Mutating a nanobody against O-acetyl-ADP-ribose deacetylase

The target is O-acetyl-ADP-ribose deacetylase: MTIIDVVHGDITEVAADAIVNAANTRLLGGGGVDGALHRAGGPTILAECKALRATTLPHGLDTGAAVATTAGRLRASCVIHTVGPRYSKNEDRSELLRLCYLRSLALAASMNLKSIAFPLISAGSYGWPMHDAITQQVVAVKAARPSVDLVMLVAYSREAAELTQRMVN

The starting nanobody, numbered sequentially rather than by an antibody scheme, is: DVQLQASGGGSVQAGGSLRLSCVASQNLSRFITLGWYRQVPGSQRERVALIADDKTVYAGSVEGRFTISRDNAKNSIYLQMNNLKPEDSAVYYCRANGVREYWGQGTQVTVSS

Structure prediction before any mutation:
């Protein structure tokens, strides 16, 4: 069965078979985790994203969807890009947020990968309250009953890492 | 607060064995994931082995040669390292992760050819 390990750190420095990017629907880079991953991984990741936009994803990557590219210089076999929903007080978008985790895990399994590292999706500029973002992450990963050997939940702040660990326990 | 005391490092010829130990100042049952990591100067610390409940995960470079284990009665985590190679030379750190993560001070392993 799967080990779920909580990591306090920078996802661009993590070693895993797949590293998940908190992408946007344009799939052409951005800020936050997305920008950091493109900077650390070098230009080949963006080149593959552009190729996808030119062929199979001409309208971009839908919220809740996931797609794989090269990992460039990152310590991974691939990057799995997924797009989290923006937070809304008026519409419960939690299912879309959970789909980011479920679809990324399904993609990693279909690629026979043994480990995957997730950032905290939607908690940055997309406005998801941190406690609930962590709740959705942990609920989704546990409910998925993933087949990979290791799921790493990477939290940039100590507060987020400690809260994540309490929820995994 | 939790202290982790790592020991068991040393110098050994290639093909030899070493057993690393890490003693925690609290019951291991308070932690979810226990592990060993290693670091050579100038490189990032890398995961060697993890244990959670009865599940283990190993780095590919050590699978089949290294075994992580725990002894709850002794509050101890172990890494049995067999068939050691020069590329296994590093400082080895134990980690105990629960509400917070804690790291041992490290123990040097040097494998000479």
């Amino acid at each position: 069965m799967t080990i779920i390990d909580v990591v306090h750190g920078d996802i661009t420095e993590v070693a895993a078979d797949a590293i998940v990017n908190a992408a946007n629907t344009r799939l052409l880079g951005g800020g936050g985790v997305d920008g950091a991953l493109h900077r650390a991984g070098g230009p080949t990741i963006l080149a593959e994203c552009k190729a996808l936009r030119a062929t199979t994803l001409p309208h971009g990557l839908d919220t809740g969807a996931a797609v794989a590219t090269t990992a460039g210089r990152l310590r991974a076999s691939c990057v799995i890009h997924t797009v989290g929903p923006r937070y809304s007080k008026n519409e419960d978008r939690s299912e879309l947020l959970r789909l980011c985790y479920l679809r990324s895990l399904a993609l990693a399994a279909s690629m026979n990968l043994k480990s995957i590292a997730f950032p905290l999706i939607s908690a940055g500029s997309y406005g998801w309250p941190m406690h609930d973002a962590i709740t959705q992450q942990v609920v989704a990963v546990k409910a998925a009953r993933p087949s990979v050997d290791l799921v790493m939940l990477v939290a940039y702040s100590r507060e987020a890492a400690e809260l994540t660990q309490r929820m995994v326990n | 607060d939790v202290q982790l005391q790592a020991s068991g490092g040393g110098s050994v010829q290639a093909g030899g064995s070493l057993r690393l130990s890490c003693v925690a100042s609290q019951n291991l049952s308070r932690f979810i994931t226990l592990g060993w990591y290693r670091q050579v100067p100038g490189s990032q610390r890398e995961r060697v082995a993890l244990i959670a409940d009865d599940k283990t995960v190993y780095a590919g470079s050590v699978e089949g040669r290294f075994t992580i284990s725990r002894d709850n009665a002794k509050n101890s985590i172990y890494l049995q390292m067999n068939n050691l190679k020069p590329e296994d030379s590093a400082v080895y750190y134990c980690r105990a992760n629960g509400v917070r993560e804690y790291w041992g001070q490290g123990t040097q392993v040097t494998v000479s050819s």

All structures and outcomes described here are computed predictions, and none has been measured in an experiment.

What does Arg30→Ser, in the binder's CDR1, do? It comes out ahead in the prediction. Neither side chain makes a lasting contact with the target, so the contacts do not explain the gain. This variant becomes the parent, the best design so far, on which the next trial builds.

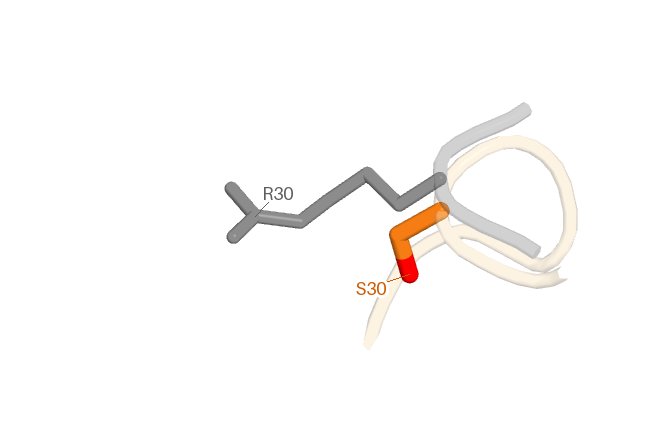
Arg30→Ser, with the old side chain in gray and the new in orange; target residues, blue in the close-ups, are too distant to appear here. The close-ups each come from a single predicted structure, whose polar contacts are dashed; the text follows the consensus of the predictions, so the two can differ.

How does Glu101→Tyr in CDR3 fare? Computed binding goes down, and Glu101 stays. The glutamate only grazes target His8, whereas tyrosine lies against target Val7 and hydrogen-bonds to the backbone of Val6, Val7 and His8. Meanwhile, binder Arg47 loses contact with target Met152, and binder Arg95 loses its hydrogen bond to the target's Val6 backbone. The new contacts may come at the price of a poorer fit elsewhere.

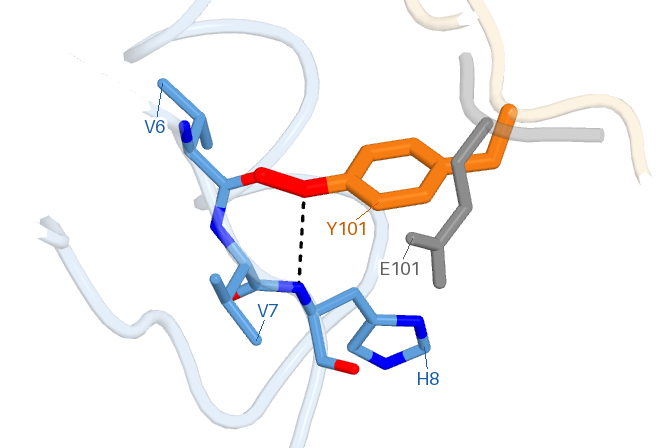
Glu101→Tyr beside target Val6, Val7 and His8.

What about Ile32→Ser in CDR1? The variant is predicted to bind more tightly and becomes the parent. Isoleucine rests against target Asn169, while serine hydrogen-bonds to Gln165 on a target helix. A small hydroxyl group probably suits these polar amides better than a branched hydrocarbon does.

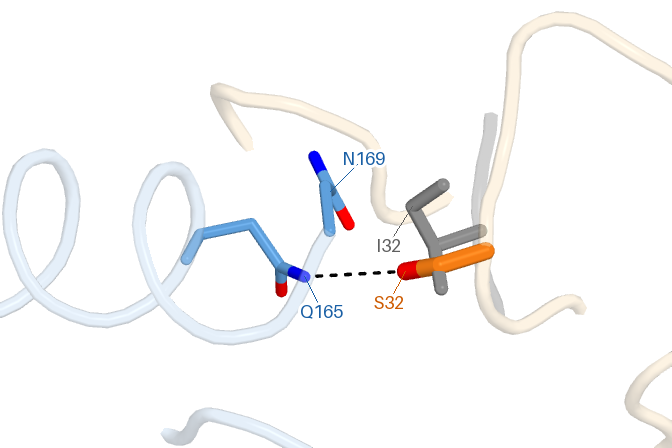
Ile32→Ser with target Gln165 and Asn169.

What happens with Lys55→Gln/Thr56→Ser/Arg100→Tyr, spanning CDR2 and CDR3? Computed binding goes up, and all three mutations are carried forward. Gln55 keeps the lysine's packing against target Met1 and Ile3 but not its hydrogen bond to the Thr2 backbone. Ser56, like the threonine, only brushes target Ile3. Tyr100 lies against target Glu162 without the arginine's salt bridge, and binder Asn97 loses its hydrogen bond to target Gln165. These losses offer no clear reason for the gain, and no single mutation can take the credit.

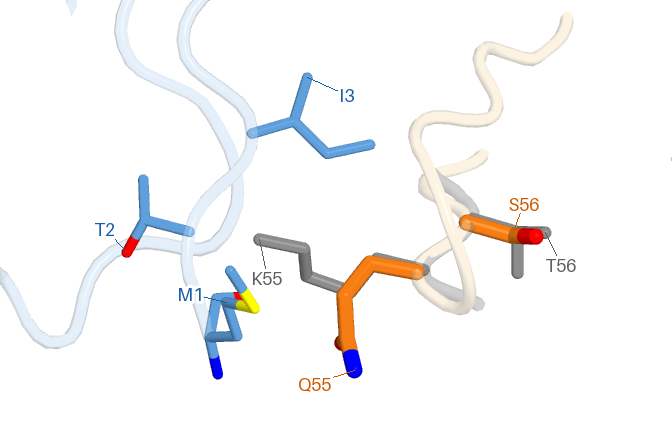
Lys55→Gln/Thr56→Ser near target Met1, Thr2 and Ile3.

Where does Arg95→Ala in CDR3 leave the design? It falls far behind the parent in the prediction. Arginine forms a salt bridge with Asp5, on a target strand, and a hydrogen bond to the neighboring Val6 backbone. Alanine's methyl group can do neither, and the variant has no reliably predicted position on the target.

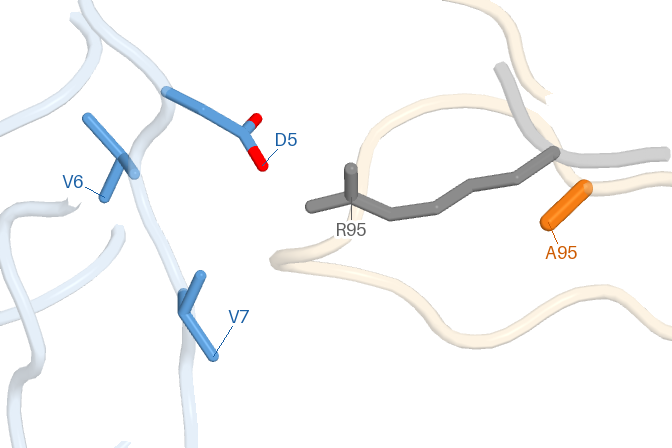
Arg95→Ala with target Asp5, Val6 and Val7.

What of Leu50→Phe/Gln55→Met/Val99→Trp, across CDR2 and CDR3? Computed binding drops sharply, and the set is discarded. In the parent, Leu50 sits against target Asp5 and Leu150, Gln55 against target Met1 and Ile3, and Val99 against target Glu162 and Arg166. No trustworthy complex emerges for the variant. The larger rings may crowd the interface, but the three effects cannot be separated.

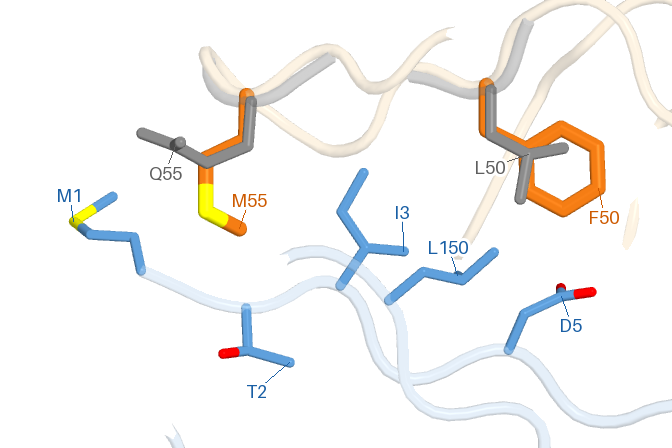
Leu50→Phe/Gln55→Met with target Met1, Thr2, Ile3, Asp5 and Leu150.

Does Asn97→Leu in CDR3 help or hurt? It is predicted to bind much more weakly, so Asn97 remains. The asparagine hydrogen-bonds to target Asp5 and the Val6 backbone. Leucine, similar in size but nonpolar, leans on target Gln165 instead. Binder Thr33 also loses its hydrogen bond and packing with target Asp5, and binder Arg47 its bond to the target's Ala15 backbone, suggesting that the amide helps seat the wider interface.

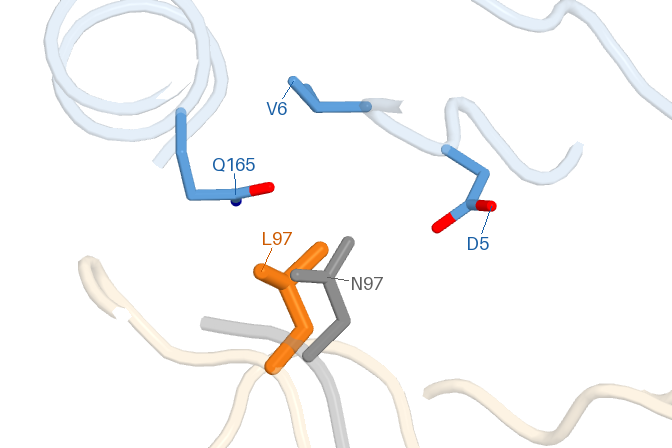
Asn97→Leu among target Asp5, Val6 and Gln165.

And Gly98→His, one position along? This trial comes out behind in the prediction, and glycine is kept. Glycine scarcely reaches target Gln165, while histidine hydrogen-bonds to target Asn169, and binder Asn97 regains its bond to Gln165. The added bonds do not account for the decline; perhaps the loop benefits from glycine's backbone freedom.

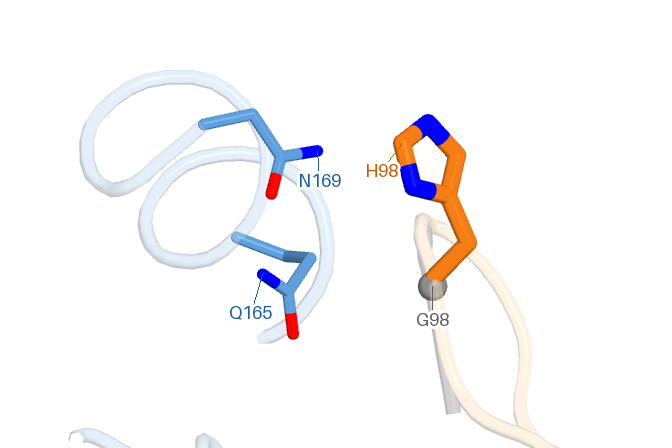
Gly98→His near target Gln165 and Asn169.

What follows from Tyr100→Phe in CDR3? Computed binding is about the same, and the parent keeps tyrosine. Either ring rests against target Glu162, so the hydroxyl seems to matter little. Binder Gln55 picks up a hydrogen bond to the target's Met1 backbone without evident benefit.

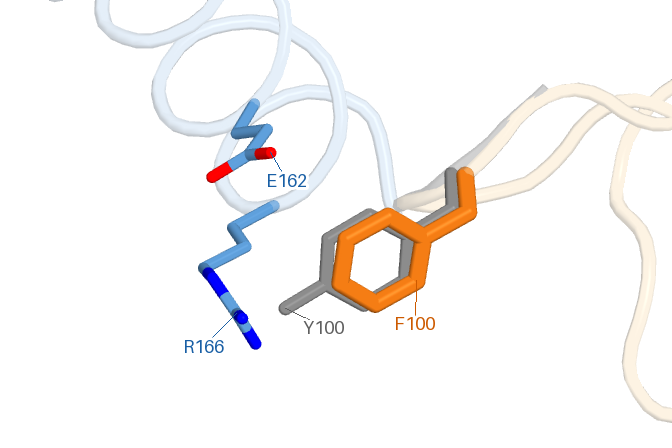
Tyr100→Phe beside target Glu162 and Arg166.

How does Thr33→Tyr/Ala52→Leu/Asn97→Lys, with a mutation in each CDR, compare? It lands far behind in the prediction and is dropped. The parent's Thr33 and Asn97 hydrogen-bond to target Asp5, and its Ala52 touches target Ile3. The variant cannot be placed with confidence. Every replacement is larger, so crowding along the target strand is plausible, though no one mutation can be blamed.

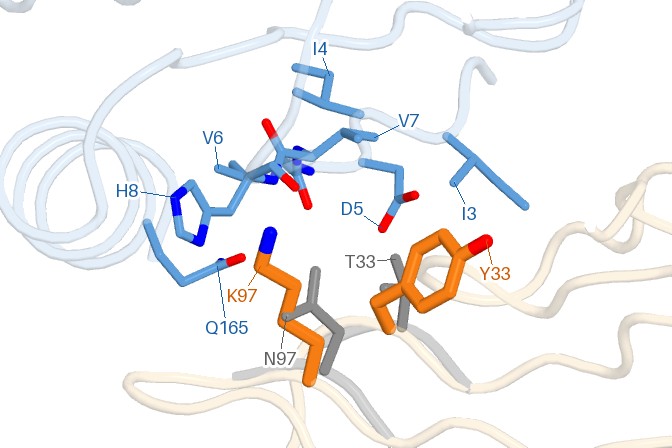
Thr33→Tyr/Asn97→Lys laid onto the parent's pose, with target Ile3 through His8 and Gln165.

What does Asn97→Val do? Computed binding goes down steeply, and the parent stands. Like leucine, valine trades the hydrogen bonds to target Asp5 and Val6 for contact with target Gln165. Binder Thr33 again lets go of Asp5, and binder Val99 leaves target Glu162. Since nonpolar side chains of different sizes fare alike, the missing polar group is the likelier cause.

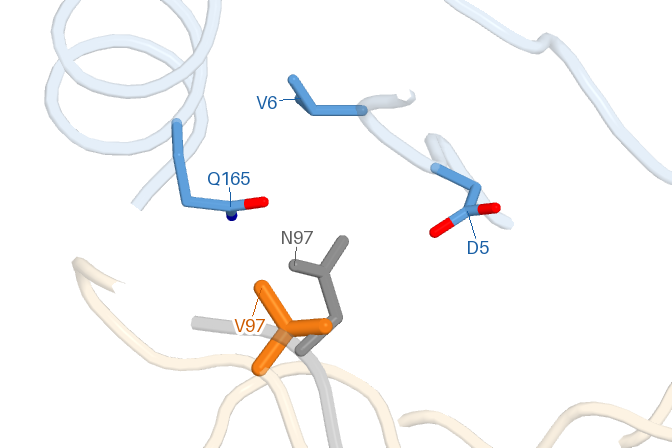
Asn97→Val with target Asp5, Val6 and Gln165.

How about Arg95→Tyr? The variant is predicted to bind far more weakly and is set aside. Tyrosine touches target Asp5 and hydrogen-bonds to it, but the salt bridge and the bond to the Val6 backbone are gone. New hydrogen bonds from binder Asn97 to target Gln165 and from binder Glu101 to the target's His8 backbone do not compensate. A neutral donor appears to be a poor substitute for arginine's charged group.

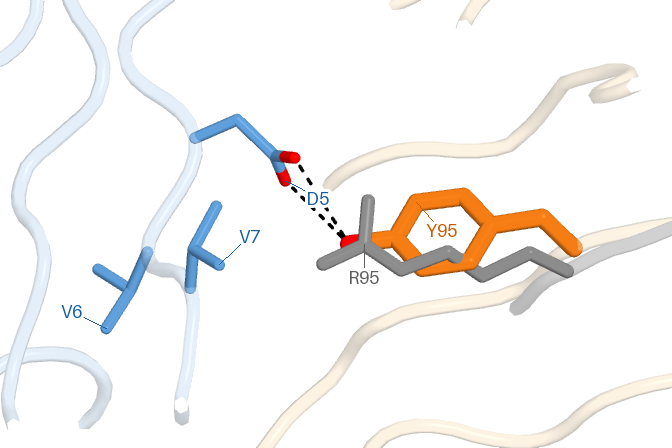
Arg95→Tyr beside target Asp5, Val6 and Val7.

What comes of Thr33→Pro/Leu50→Pro/Val57→Ala, in CDR1 and CDR2? It comes out far behind in the prediction, and none of it is kept. Pro33 touches target Ile3 and Asp5 but lacks threonine's hydrogen bond. Pro50 gives up leucine's packing against target Asp5 and Leu150 and only skims Ile3. Ala57 contacts target Asp149 and Leu150, where valine meets Ile3 and Asp149. Elsewhere, binder Ser32 and Arg47 lose their hydrogen bonds to target Gln165 and Ala15, and binder Gln44 its packing against target Arg75. The prolines may distort the binder's backbone, although this trial does not isolate them.

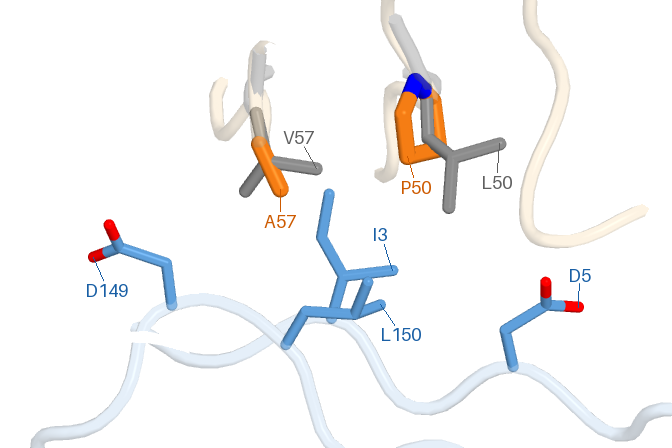
Leu50→Pro/Val57→Ala with target Ile3, Asp5, Asp149 and Leu150.

Which way does Ser32→Thr/Thr33→Lys/Asn97→His, in CDR1 and CDR3, move the design? Computed binding falls a long way, leaving the parent in place. The original residues supply hydrogen bonds to target Gln165, Asp5 and Val6, and the variant finds no dependable binding arrangement. Lysine could in principle pair with the aspartate, but it and histidine may be too large here.

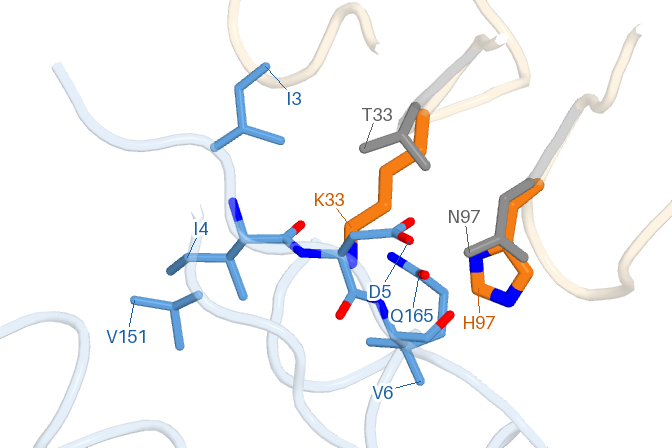
Thr33→Lys/Asn97→His laid onto the parent's pose, with target Ile3 through Val6, Val151 and Gln165.

What is the effect of Arg95→Phe? Predicted binding is much weaker, and arginine stays. The phenyl ring offers neither a charge for target Asp5 nor a donor for the Val6 backbone, and the variant's placement is uncertain.

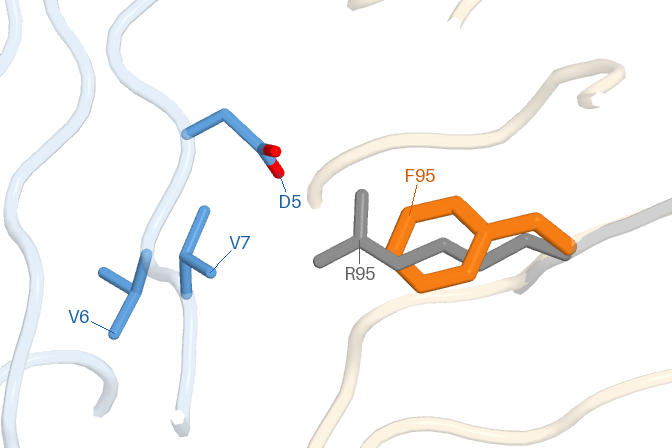
Arg95→Phe laid onto the parent's pose, near target Asp5, Val6 and Val7.

How does Thr33→Asn in CDR1 turn out? It is roughly level with the parent in the prediction, and Thr33 is retained. Asparagine keeps the hydrogen bond to target Asp5 without threonine's packing, while binder Arg95 loses its bond to the target's Val6 backbone. A compact polar partner for Asp5 may be enough at this position.

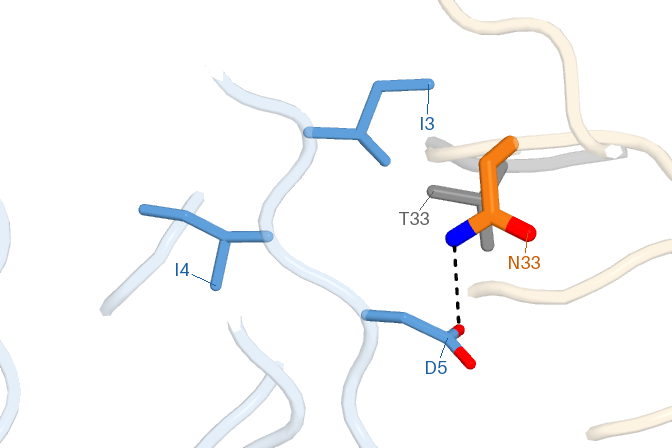
Thr33→Asn with target Ile3, Ile4 and Asp5.

What happens with Arg95→Gln? Computed binding goes far down, and the mutation is not kept. No convincing complex is predicted. Glutamine can donate hydrogen bonds, but it is shorter than arginine and uncharged. As with alanine, tyrosine and phenylalanine, the likely cost is the salt bridge to target Asp5.

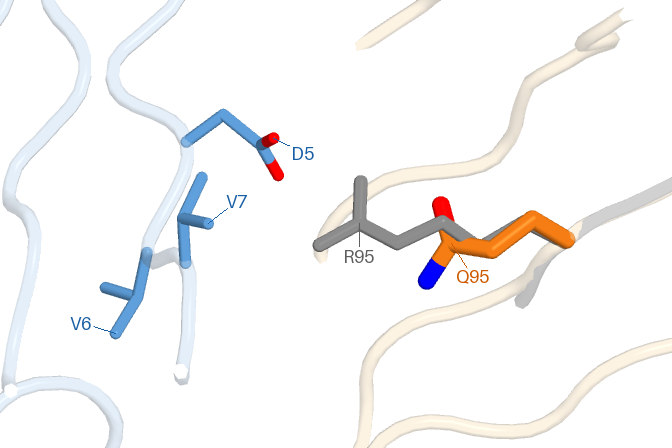
Arg95→Gln laid onto the parent's pose, beside target Asp5, Val6 and Val7.

The best design overall carries Arg30→Ser/Ile32→Ser/Lys55→Gln/Thr56→Ser/Arg100→Tyr. It comes out far ahead of the starting nanobody in the prediction, with a confidently modelled interface.

Its sequence is: DVQLQASGGGSVQAGGSLRLSCVASQNLSSFSTLGWYRQVPGSQRERVALIADDQSVYAGSVEGRFTISRDNAKNSIYLQMNNLKPEDSAVYYCRANGVYEYWGQGTQVTVSS

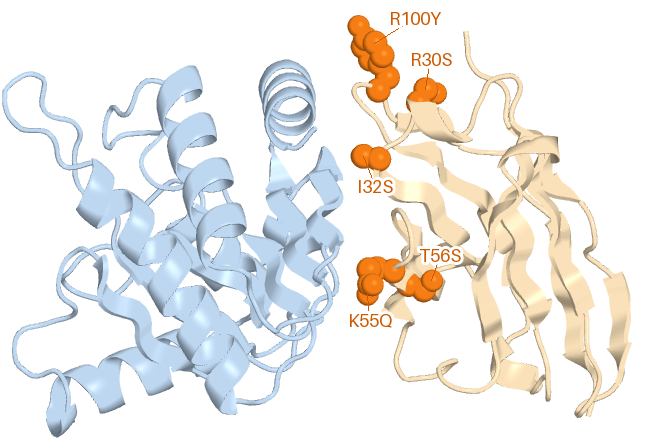
The final complex, with the target in pale blue, the binder in pale orange and the side chains that differ from the start as orange spheres.

What, then, does this target want from a binder? The predictions favor a polar cluster around target Asp5 and the Val6 backbone: positively charged arginine at binder position 95, asparagine at 97, and a compact hydrogen-bonding residue, threonine or asparagine, at 33. Along the target helix, they favor serine at binder position 32, facing Gln165, and accept tyrosine or phenylalanine at 100, against Glu162. They also prefer glycine to histidine at 98, glutamate to tyrosine at 101, and serine to arginine at 30.

Around that cluster, binder Leu50, Ala52, Gln55 and Val57 cover the target patch that includes Met1, Ile3, Asp149 and Leu150, and binder Val99 meets target Glu162 and Arg166. Framework Gln44, Arg47 and Glu63, never mutated here, make polar contacts with target Arg75, Ala15 and Lys114, respectively. The predictions argue against neutral residues at 95, nonpolar ones at 97, and combinations that bring bulky side chains or prolines into this surface.